The target is the bacterial single-stranded-DNA-specific exonuclease RecJ.

Target sequence: MTRVLTDRDTGDETLALYAPLDVLAWRYEQLEQAGYPVLVALELAENPGVDLHRACEMLGNGASVEDAVRILV

Starting minibinder sequence: QKVLHKSEIIDIIDKLIDAADDLIDDIKKSAKDDDDDDSEKKRRRLIRLLKRIKAILKQLKKIVKDDDDEDEFKPIIKIIKILAKAIAALL

Modelled complex:
Amino acid sequence: MTRVLTDRDTGDETLALYAPLDVLAWRYEQLEQAGYPVLVALELAENPGVDLHRACEMLGNGASVEDAVRILV
Amino acid sequence: QKVLHKSEIIDIIDKLIDAADDLIDDIKKSAKDDDDDDSEKKRRRLIRLLKRIKAILKQLKKIVKDDDDEDEFKPIIKIIKILAKAIAALL
Repeated sequence: MTRVLTDRDTGDETLALYAPLDVLAWRYEQLEQAGYPVLVALELAENPGVDLHRACEMLGNGASVEDAVRILV
Repeated sequence: QKVLHKSEIIDIIDKLIDAADDLIDDIKKSAKDDDDDDSEKKRRRLIRLLKRIKAILKQLKKIVKDDDDEDEFKPIIKIIKILAKAIAALL
């Protein structure tokens, strides 16, 4: 199942629960490897508005986890 | 023979939902002892994340209950392990 779930009641695209569970797991693993603690890594991974490359690049450029979250969320 | 069956996956999900509920309650209790703006923002963010974890767990439970296709269980188990790790970090 690779479909993005949209909340039809509100039109909000923040709920992508059925579509690609293996992509969610992969996004989490990349964020963890980049240095995000588990709770932040999960929060960013489950948020389809968060660009994985950008999030990993921010820590590689020396941003703190706190600053990265402030910008990305 | 130890194979993770449908009922065992559902039991794990239920236990994780219960743990998330307990953590939400604990975080709300700490709000009465600390009215700091930064502390309140952190508690709200943690509660929001725990509520999202519960929502994912409830959706996974429904998928497992409604779907007899074993091929769907591998990615579900992977996500459950990630959610369990997140909950354990807060215990």

All structures described here, and all gains, losses and neutral effects on binding, are computational estimates rather than measurements.

The first mutant combined I82K and L83V and was predicted to diminish binding sharply. In helix 3 of the starting binder, Ile82 lay against the target's Ala25 and Tyr28, and Leu83 against its Leu42. The mutant could not be placed reliably on the target. Adding a charge and shortening a side chain may both have spoiled this nonpolar patch, but their effects could not be separated. The starting design remained the current lead.

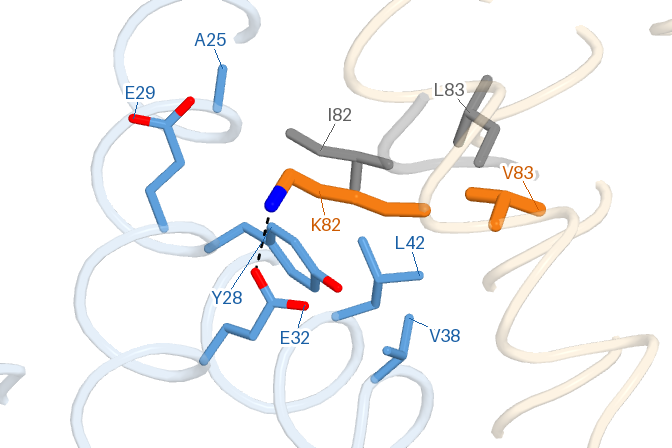
Edits I82K and L83V near target Ala25, Tyr28 and Leu42, with old side chains in gray, new ones in orange and target residues in blue. Here and below, any dashes link polar atoms that lie close in one sampled model; the text goes by what most predictions agree on, which may be fewer bonds.

Together, I56H and I82A were expected to hurt badly. Binder Ile56, in helix 2, had made no consistent contact, whereas Ile82 had covered target Ala25 and Tyr28. No dependable binding arrangement emerged. Alanine was probably too small to replace isoleucine there, although the histidine may have contributed.

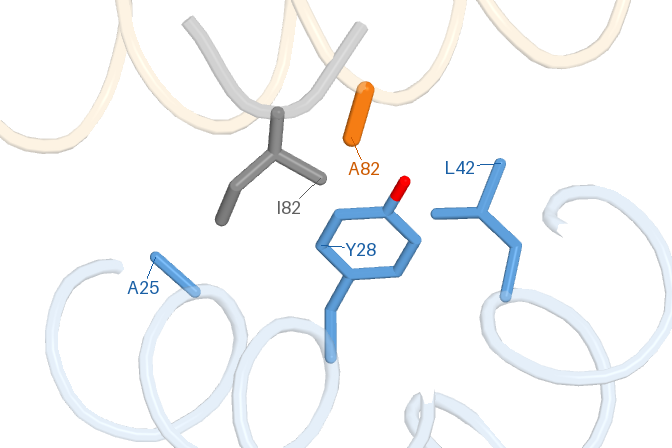
I82A beside target Ala25, Tyr28 and Leu42.

Pairing R52G with I79V left predicted binding essentially unchanged, and neither edit was kept. Glycine gave up the salt bridge from binder Arg52 to target Glu46. In helix 3, valine still touched target Leu21 and Leu24 but no longer reached Ala25, and the binder shifted position. The result suggested that the Arg52 salt bridge was dispensable.

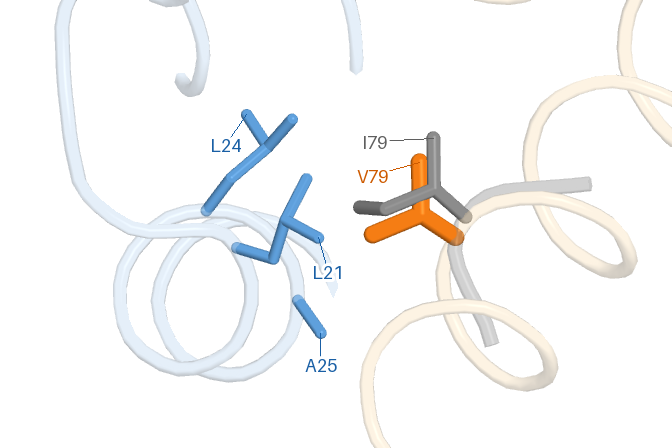
I79V with target Leu21, Leu24 and Ala25.

A mutant carrying L46F and I53H, both in helix 2, was predicted to diminish binding. The binder's Leu46 had only grazed target Leu39, while its Ile53 had rested on target Leu42. The mutant's placement was uncertain. A polar histidine facing a leucine was a plausible cause, but the bulkier phenylalanine could not be excluded.

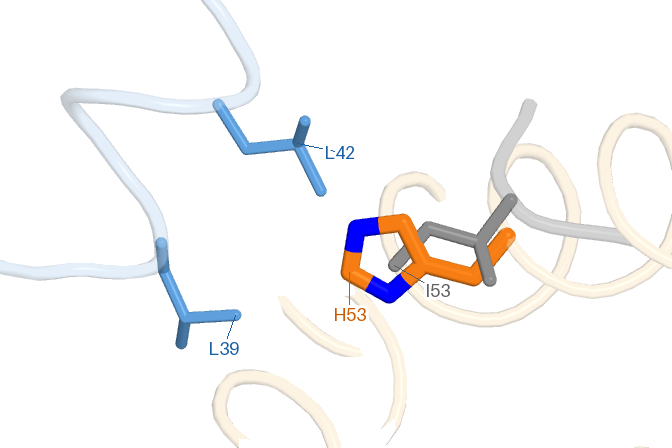
I53H next to target Leu39 and Leu42.

The single edit R45H was expected to hurt. Arg45, in binder helix 2, had formed a salt bridge with target Glu43, and with histidine the complex could no longer be modelled with confidence. Histidine is shorter and mostly uncharged at neutral pH, so it probably could not sustain the pairing.

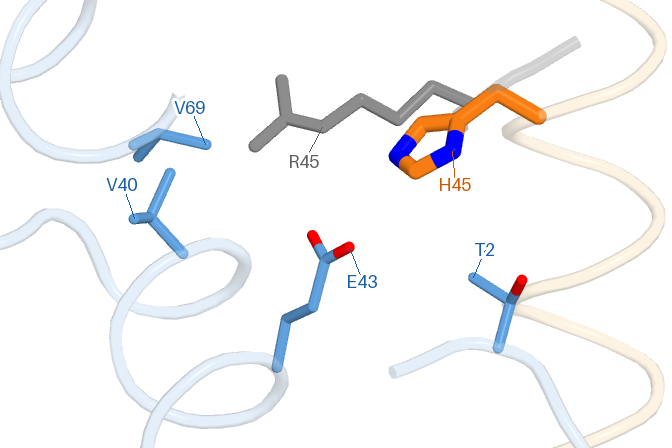
R45H with target Glu43, Val40 and Val69.

The edits K78R and I79Y, in helix 3, were predicted to boost binding greatly. Binder Lys78 had simply leaned on target Ala25; arginine kept that contact and added salt bridges to target Asp22 and Glu29. Tyrosine retained the contacts of Ile79 with target Leu21, Leu24 and Ala25, and also reached target Glu46 with a hydrogen bond. The binder settled into a new position.

Both side chains appeared to suit a surface where nonpolar residues are bordered by acids. Arginine spreads its charge over a broad group that can engage neighboring carboxylates, and tyrosine carries a hydrogen-bond donor at the tip of a hydrophobic ring. Neither edit could be credited alone, and both were carried forward in what became the current lead.

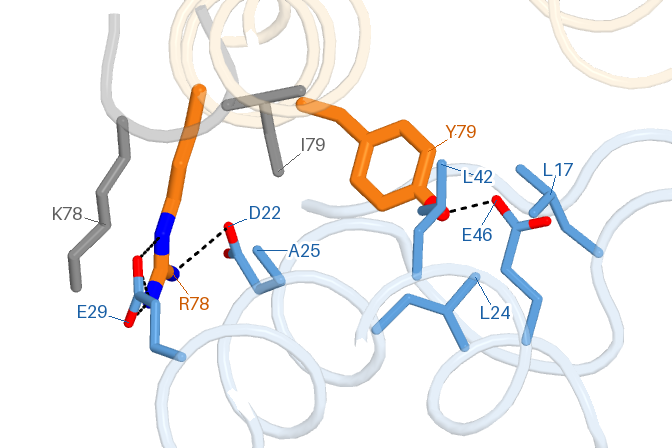
K78R and I79Y among target Asp22, Leu24, Ala25, Glu29 and Glu46.

Combining I76M and L83F was expected to hurt. In binder helix 3, methionine touched target Leu21 just as Ile76 had, and phenylalanine took the place of Leu83 against target Leu42. The unchanged partners did not explain the loss, though a poorer match in shape at either site was possible.

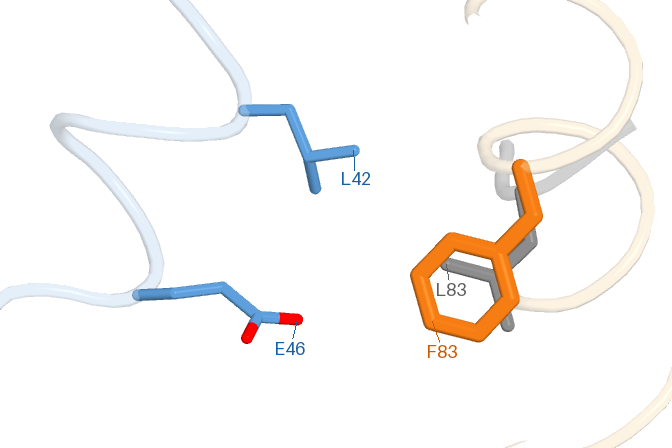
L83F near target Leu42 and Glu46.

A large drop in binding was predicted for R78M with A86W. Methionine lacked the charge with which binder Arg78 had engaged target Asp22 and Glu29. Tryptophan put a large ring into helix 3 where Ala86 had just brushed target Val38, Leu39 and Leu42. No reliable complex was obtained, and lost salt bridges, crowding or both could have been responsible.

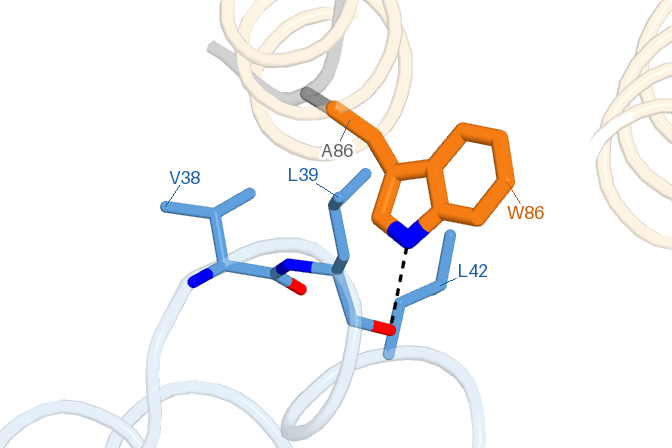
A86W facing target Val38, Leu39 and Leu42.

On its own, R52M was predicted to boost binding. Methionine surrendered the salt bridge from binder Arg52 to target Glu46, but stayed in contact with that residue and also reached target Leu42. Nearby in helix 2, binder Ala55 gained contact with target Thr14 and a backbone-to-backbone hydrogen bond with Leu15, both in a strand. Binder Ile56 exchanged target Leu17 for Glu46.

The mutant containing R52G had already suggested that this charge could be spared. Methionine, unlike glycine, offered a flexible nonpolar chain in its place, which may have let helix 2 sit more snugly. This mutant became the current lead.

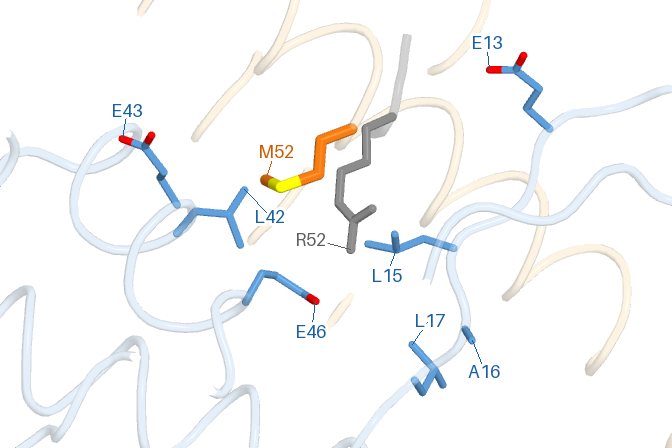
R52M with target Leu15, Leu42, Glu43 and Glu46.

The L83P mutant was expected to hurt severely. Binder Leu83 had been seated against target Leu42, and with proline no credible docking was found. Proline has less reach and cannot donate a backbone hydrogen bond, so it probably disturbed helix 3 as well as the contact.

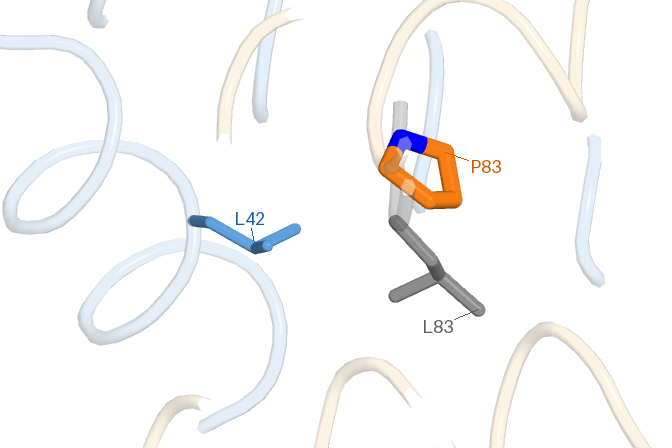
L83P opposite target Leu42.

For E70P, the prediction was little change in binding. Neither glutamate nor proline at this position, near the start of binder helix 3, touched the target consistently, although binder Pro75 lost its contact with target Asp22. Proline is generally easier to accommodate at the beginning of a helix than in the middle. The edit was not retained.

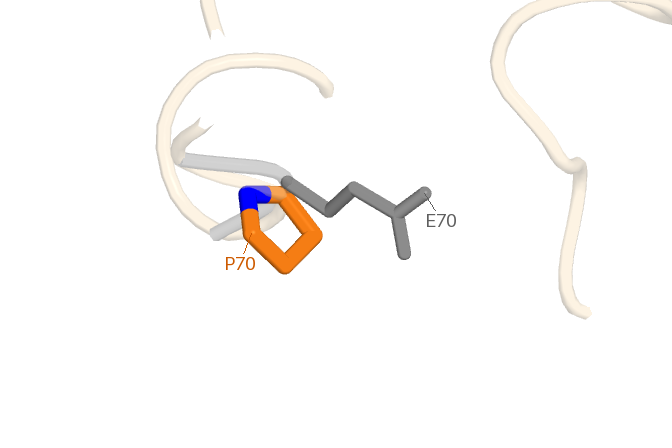
E70P, with no target residue close enough to be drawn.

Introducing P75R and Y79K together was predicted to diminish binding drastically. Binder Pro75 had lain against target Asp22, while Tyr79 had covered target Leu21, Leu24 and Ala25 and hydrogen-bonded to Glu46. The mutant had no well-defined position on the target. Despite the acids nearby, lysine probably made a poor substitute for a ring among nonpolar residues, though the arginine may have shared the blame.

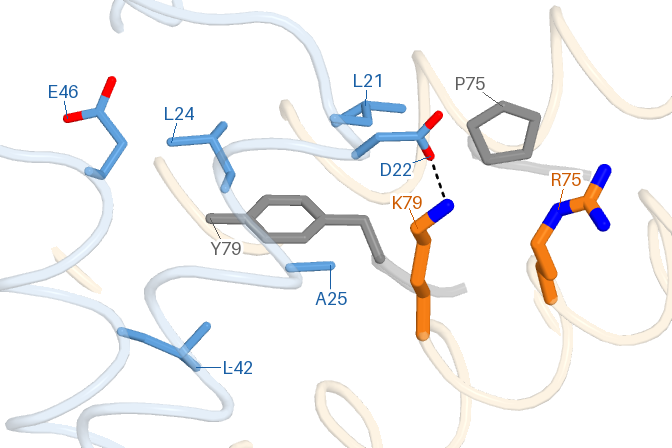
P75R and Y79K near target Leu21, Asp22, Leu24, Ala25 and Glu46.

The edit K62I was expected neither to help nor to hurt appreciably. In binder helix 2, Lys62 had formed a salt bridge with target Asp7, and isoleucine touched the same residue without any charge pairing. That salt bridge appeared to contribute little, and the current lead stayed as it was.

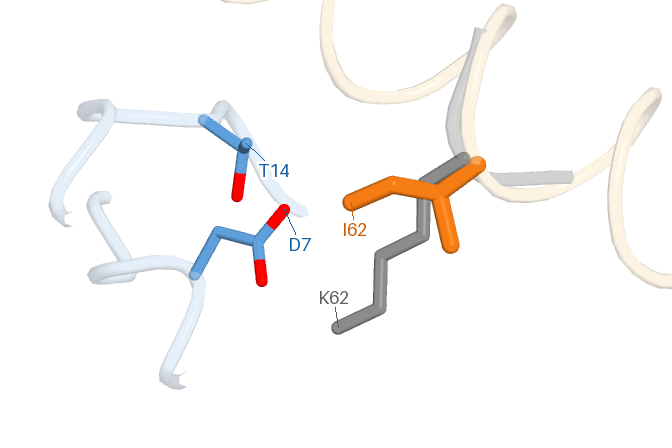
K62I beside target Asp7 and Thr14.

With Q59D and K62I combined, predicted binding diminished. Binder Gln59, in helix 2, had hydrogen-bonded to target Thr14 and lain against Leu15 and Leu17. Aspartate instead formed a salt bridge with target Arg3, and Ile62 had no lasting partner. Binder Ala55 lost its hold on target Thr14 and Leu15, including the backbone hydrogen bond, while binder Met52 picked up target Leu5 and binder Ile56 picked up target Ala16 and Leu17.

Because K62I alone had been neutral, the loss pointed to Q59D, at least in this pairing. The new contacts apparently did not make up for the original fit along the target's strand.

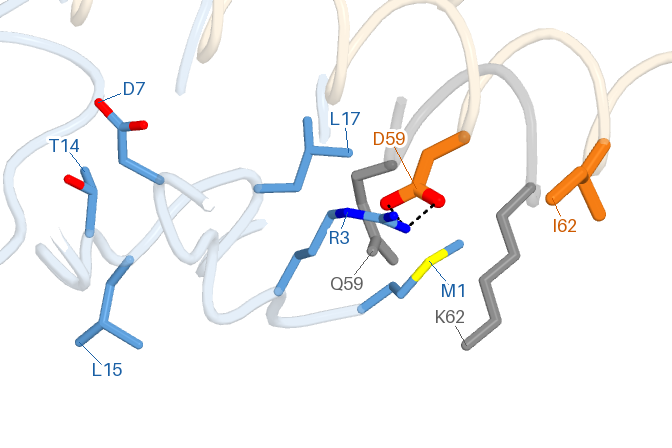
Q59D and K62I with target Arg3, Asp7, Thr14, Leu15 and Leu17.

By itself, A86K was expected to hurt a great deal. Binder Ala86 had made only glancing contact with target Val38, Leu39 and Leu42, yet with lysine the complex became unreliable. Considered alongside the mutant containing A86W, this suggested a tight nonpolar space with little room for a large side chain, especially a charged one.

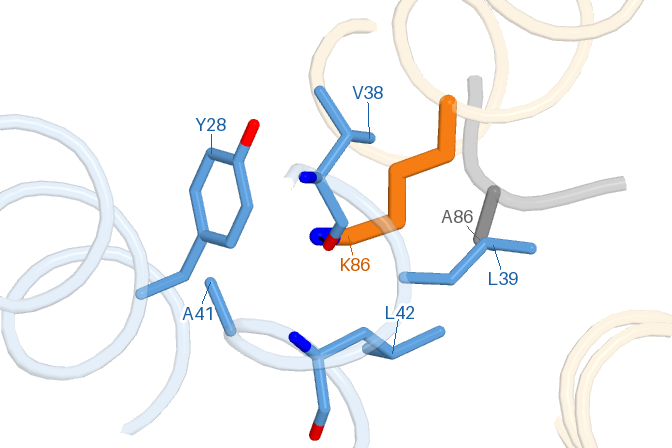
A86K facing target Tyr28, Val38, Leu39 and Leu42.

Two conservative edits in helix 3, D71E and L90I, had no appreciable predicted effect and were not adopted. Binder position 71 stayed clear of the target with either acid. Isoleucine preserved the contact of binder Leu90 with target Leu39, and binder Ala89 came to touch target Val38. Either branched hydrophobic residue seemed adequate at this end of the helix.

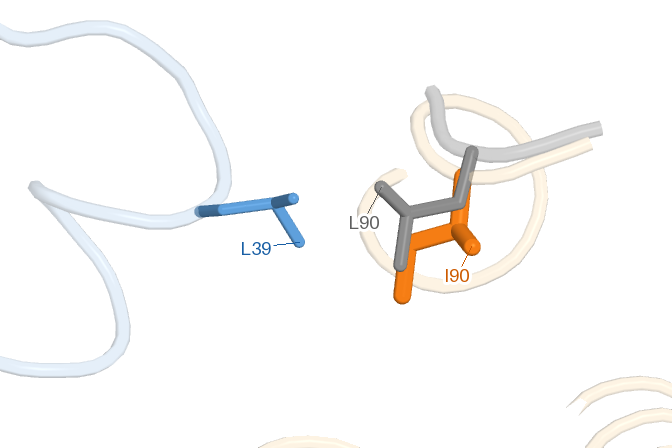
L90I next to target Leu39.

The I53D mutant was predicted to diminish binding. Binder Ile53 had rested on target Leu42, whereas aspartate brought a negative charge close to target Glu46. Binder Leu49 gained contact with that leucine, but Met52 lost it, and binder Ala55 lost both target Thr14 and the backbone hydrogen bond to Leu15. Charge repulsion probably compounded the loss of a hydrophobic contact, a loss that may also have affected the mutant containing I53H.

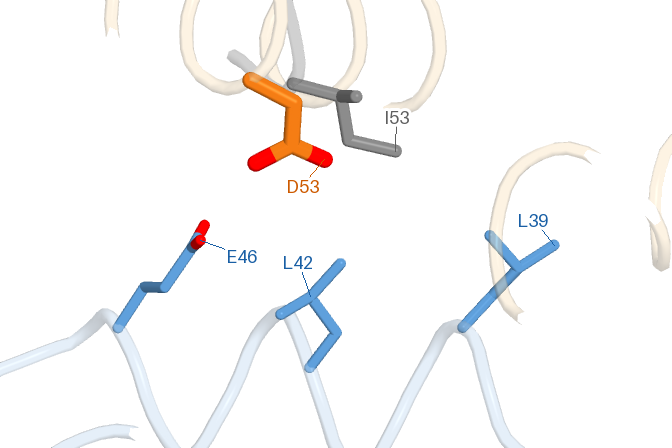
I53D near target Leu39, Leu42 and Glu46.

The best design overall carried R52M, K78R and I79Y. It was predicted to bind far better than the starting design, and its interface was modelled with confidence.

Final minibinder sequence: QKVLHKSEIIDIIDKLIDAADDLIDDIKKSAKDDDDDDSEKKRRRLIRLLKMIKAILKQLKKIVKDDDDEDEFKPIIRYIKILAKAIAALL

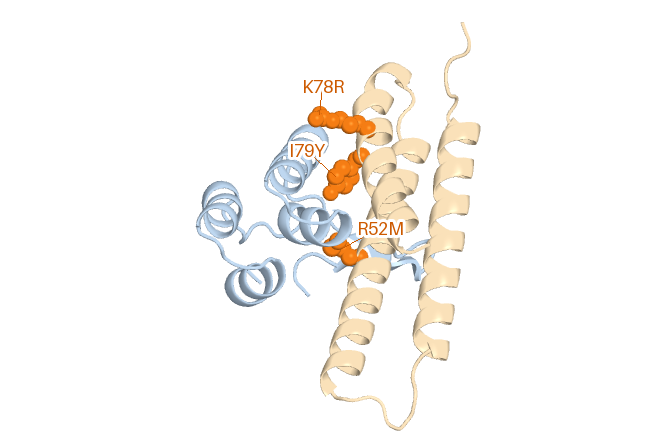
The whole final complex, with the target in pale blue, the binder in pale orange and the side chains that differ from the start as orange spheres.

Taken together, the predictions favored a binder whose second and third helices covered the target's nonpolar surface at Leu21, Leu24, Ala25, Tyr28, Leu39 and Leu42. Binder Met52, Ile53, Ile82 and Leu83 supplied medium-sized hydrophobic side chains, while position 86 did best as a small alanine. Tyr79 joined this surface to target Glu46 through its ring and hydroxyl, although its benefit was seen only together with Arg78.

Around that core, the predictions favored arginine at binder position 45, facing target Glu43, and at position 78, facing target Asp22 and Glu29. They also favored neutral Gln59 and the backbone hydrogen bond from Ala55 along the target's strand at Thr14 and Leu15. Salt bridges were not equally valuable: the one at binder position 62 could be spared, and position 52 did better with methionine.

The changes to avoid, by these estimates, were charge at binder positions 53 and 86, proline at 83 and histidine at 45. Evidence from paired edits also argued against aspartate at 59, lysine at 79 or 82, alanine at 82, bulk at 86, and a smaller or larger replacement for Leu83.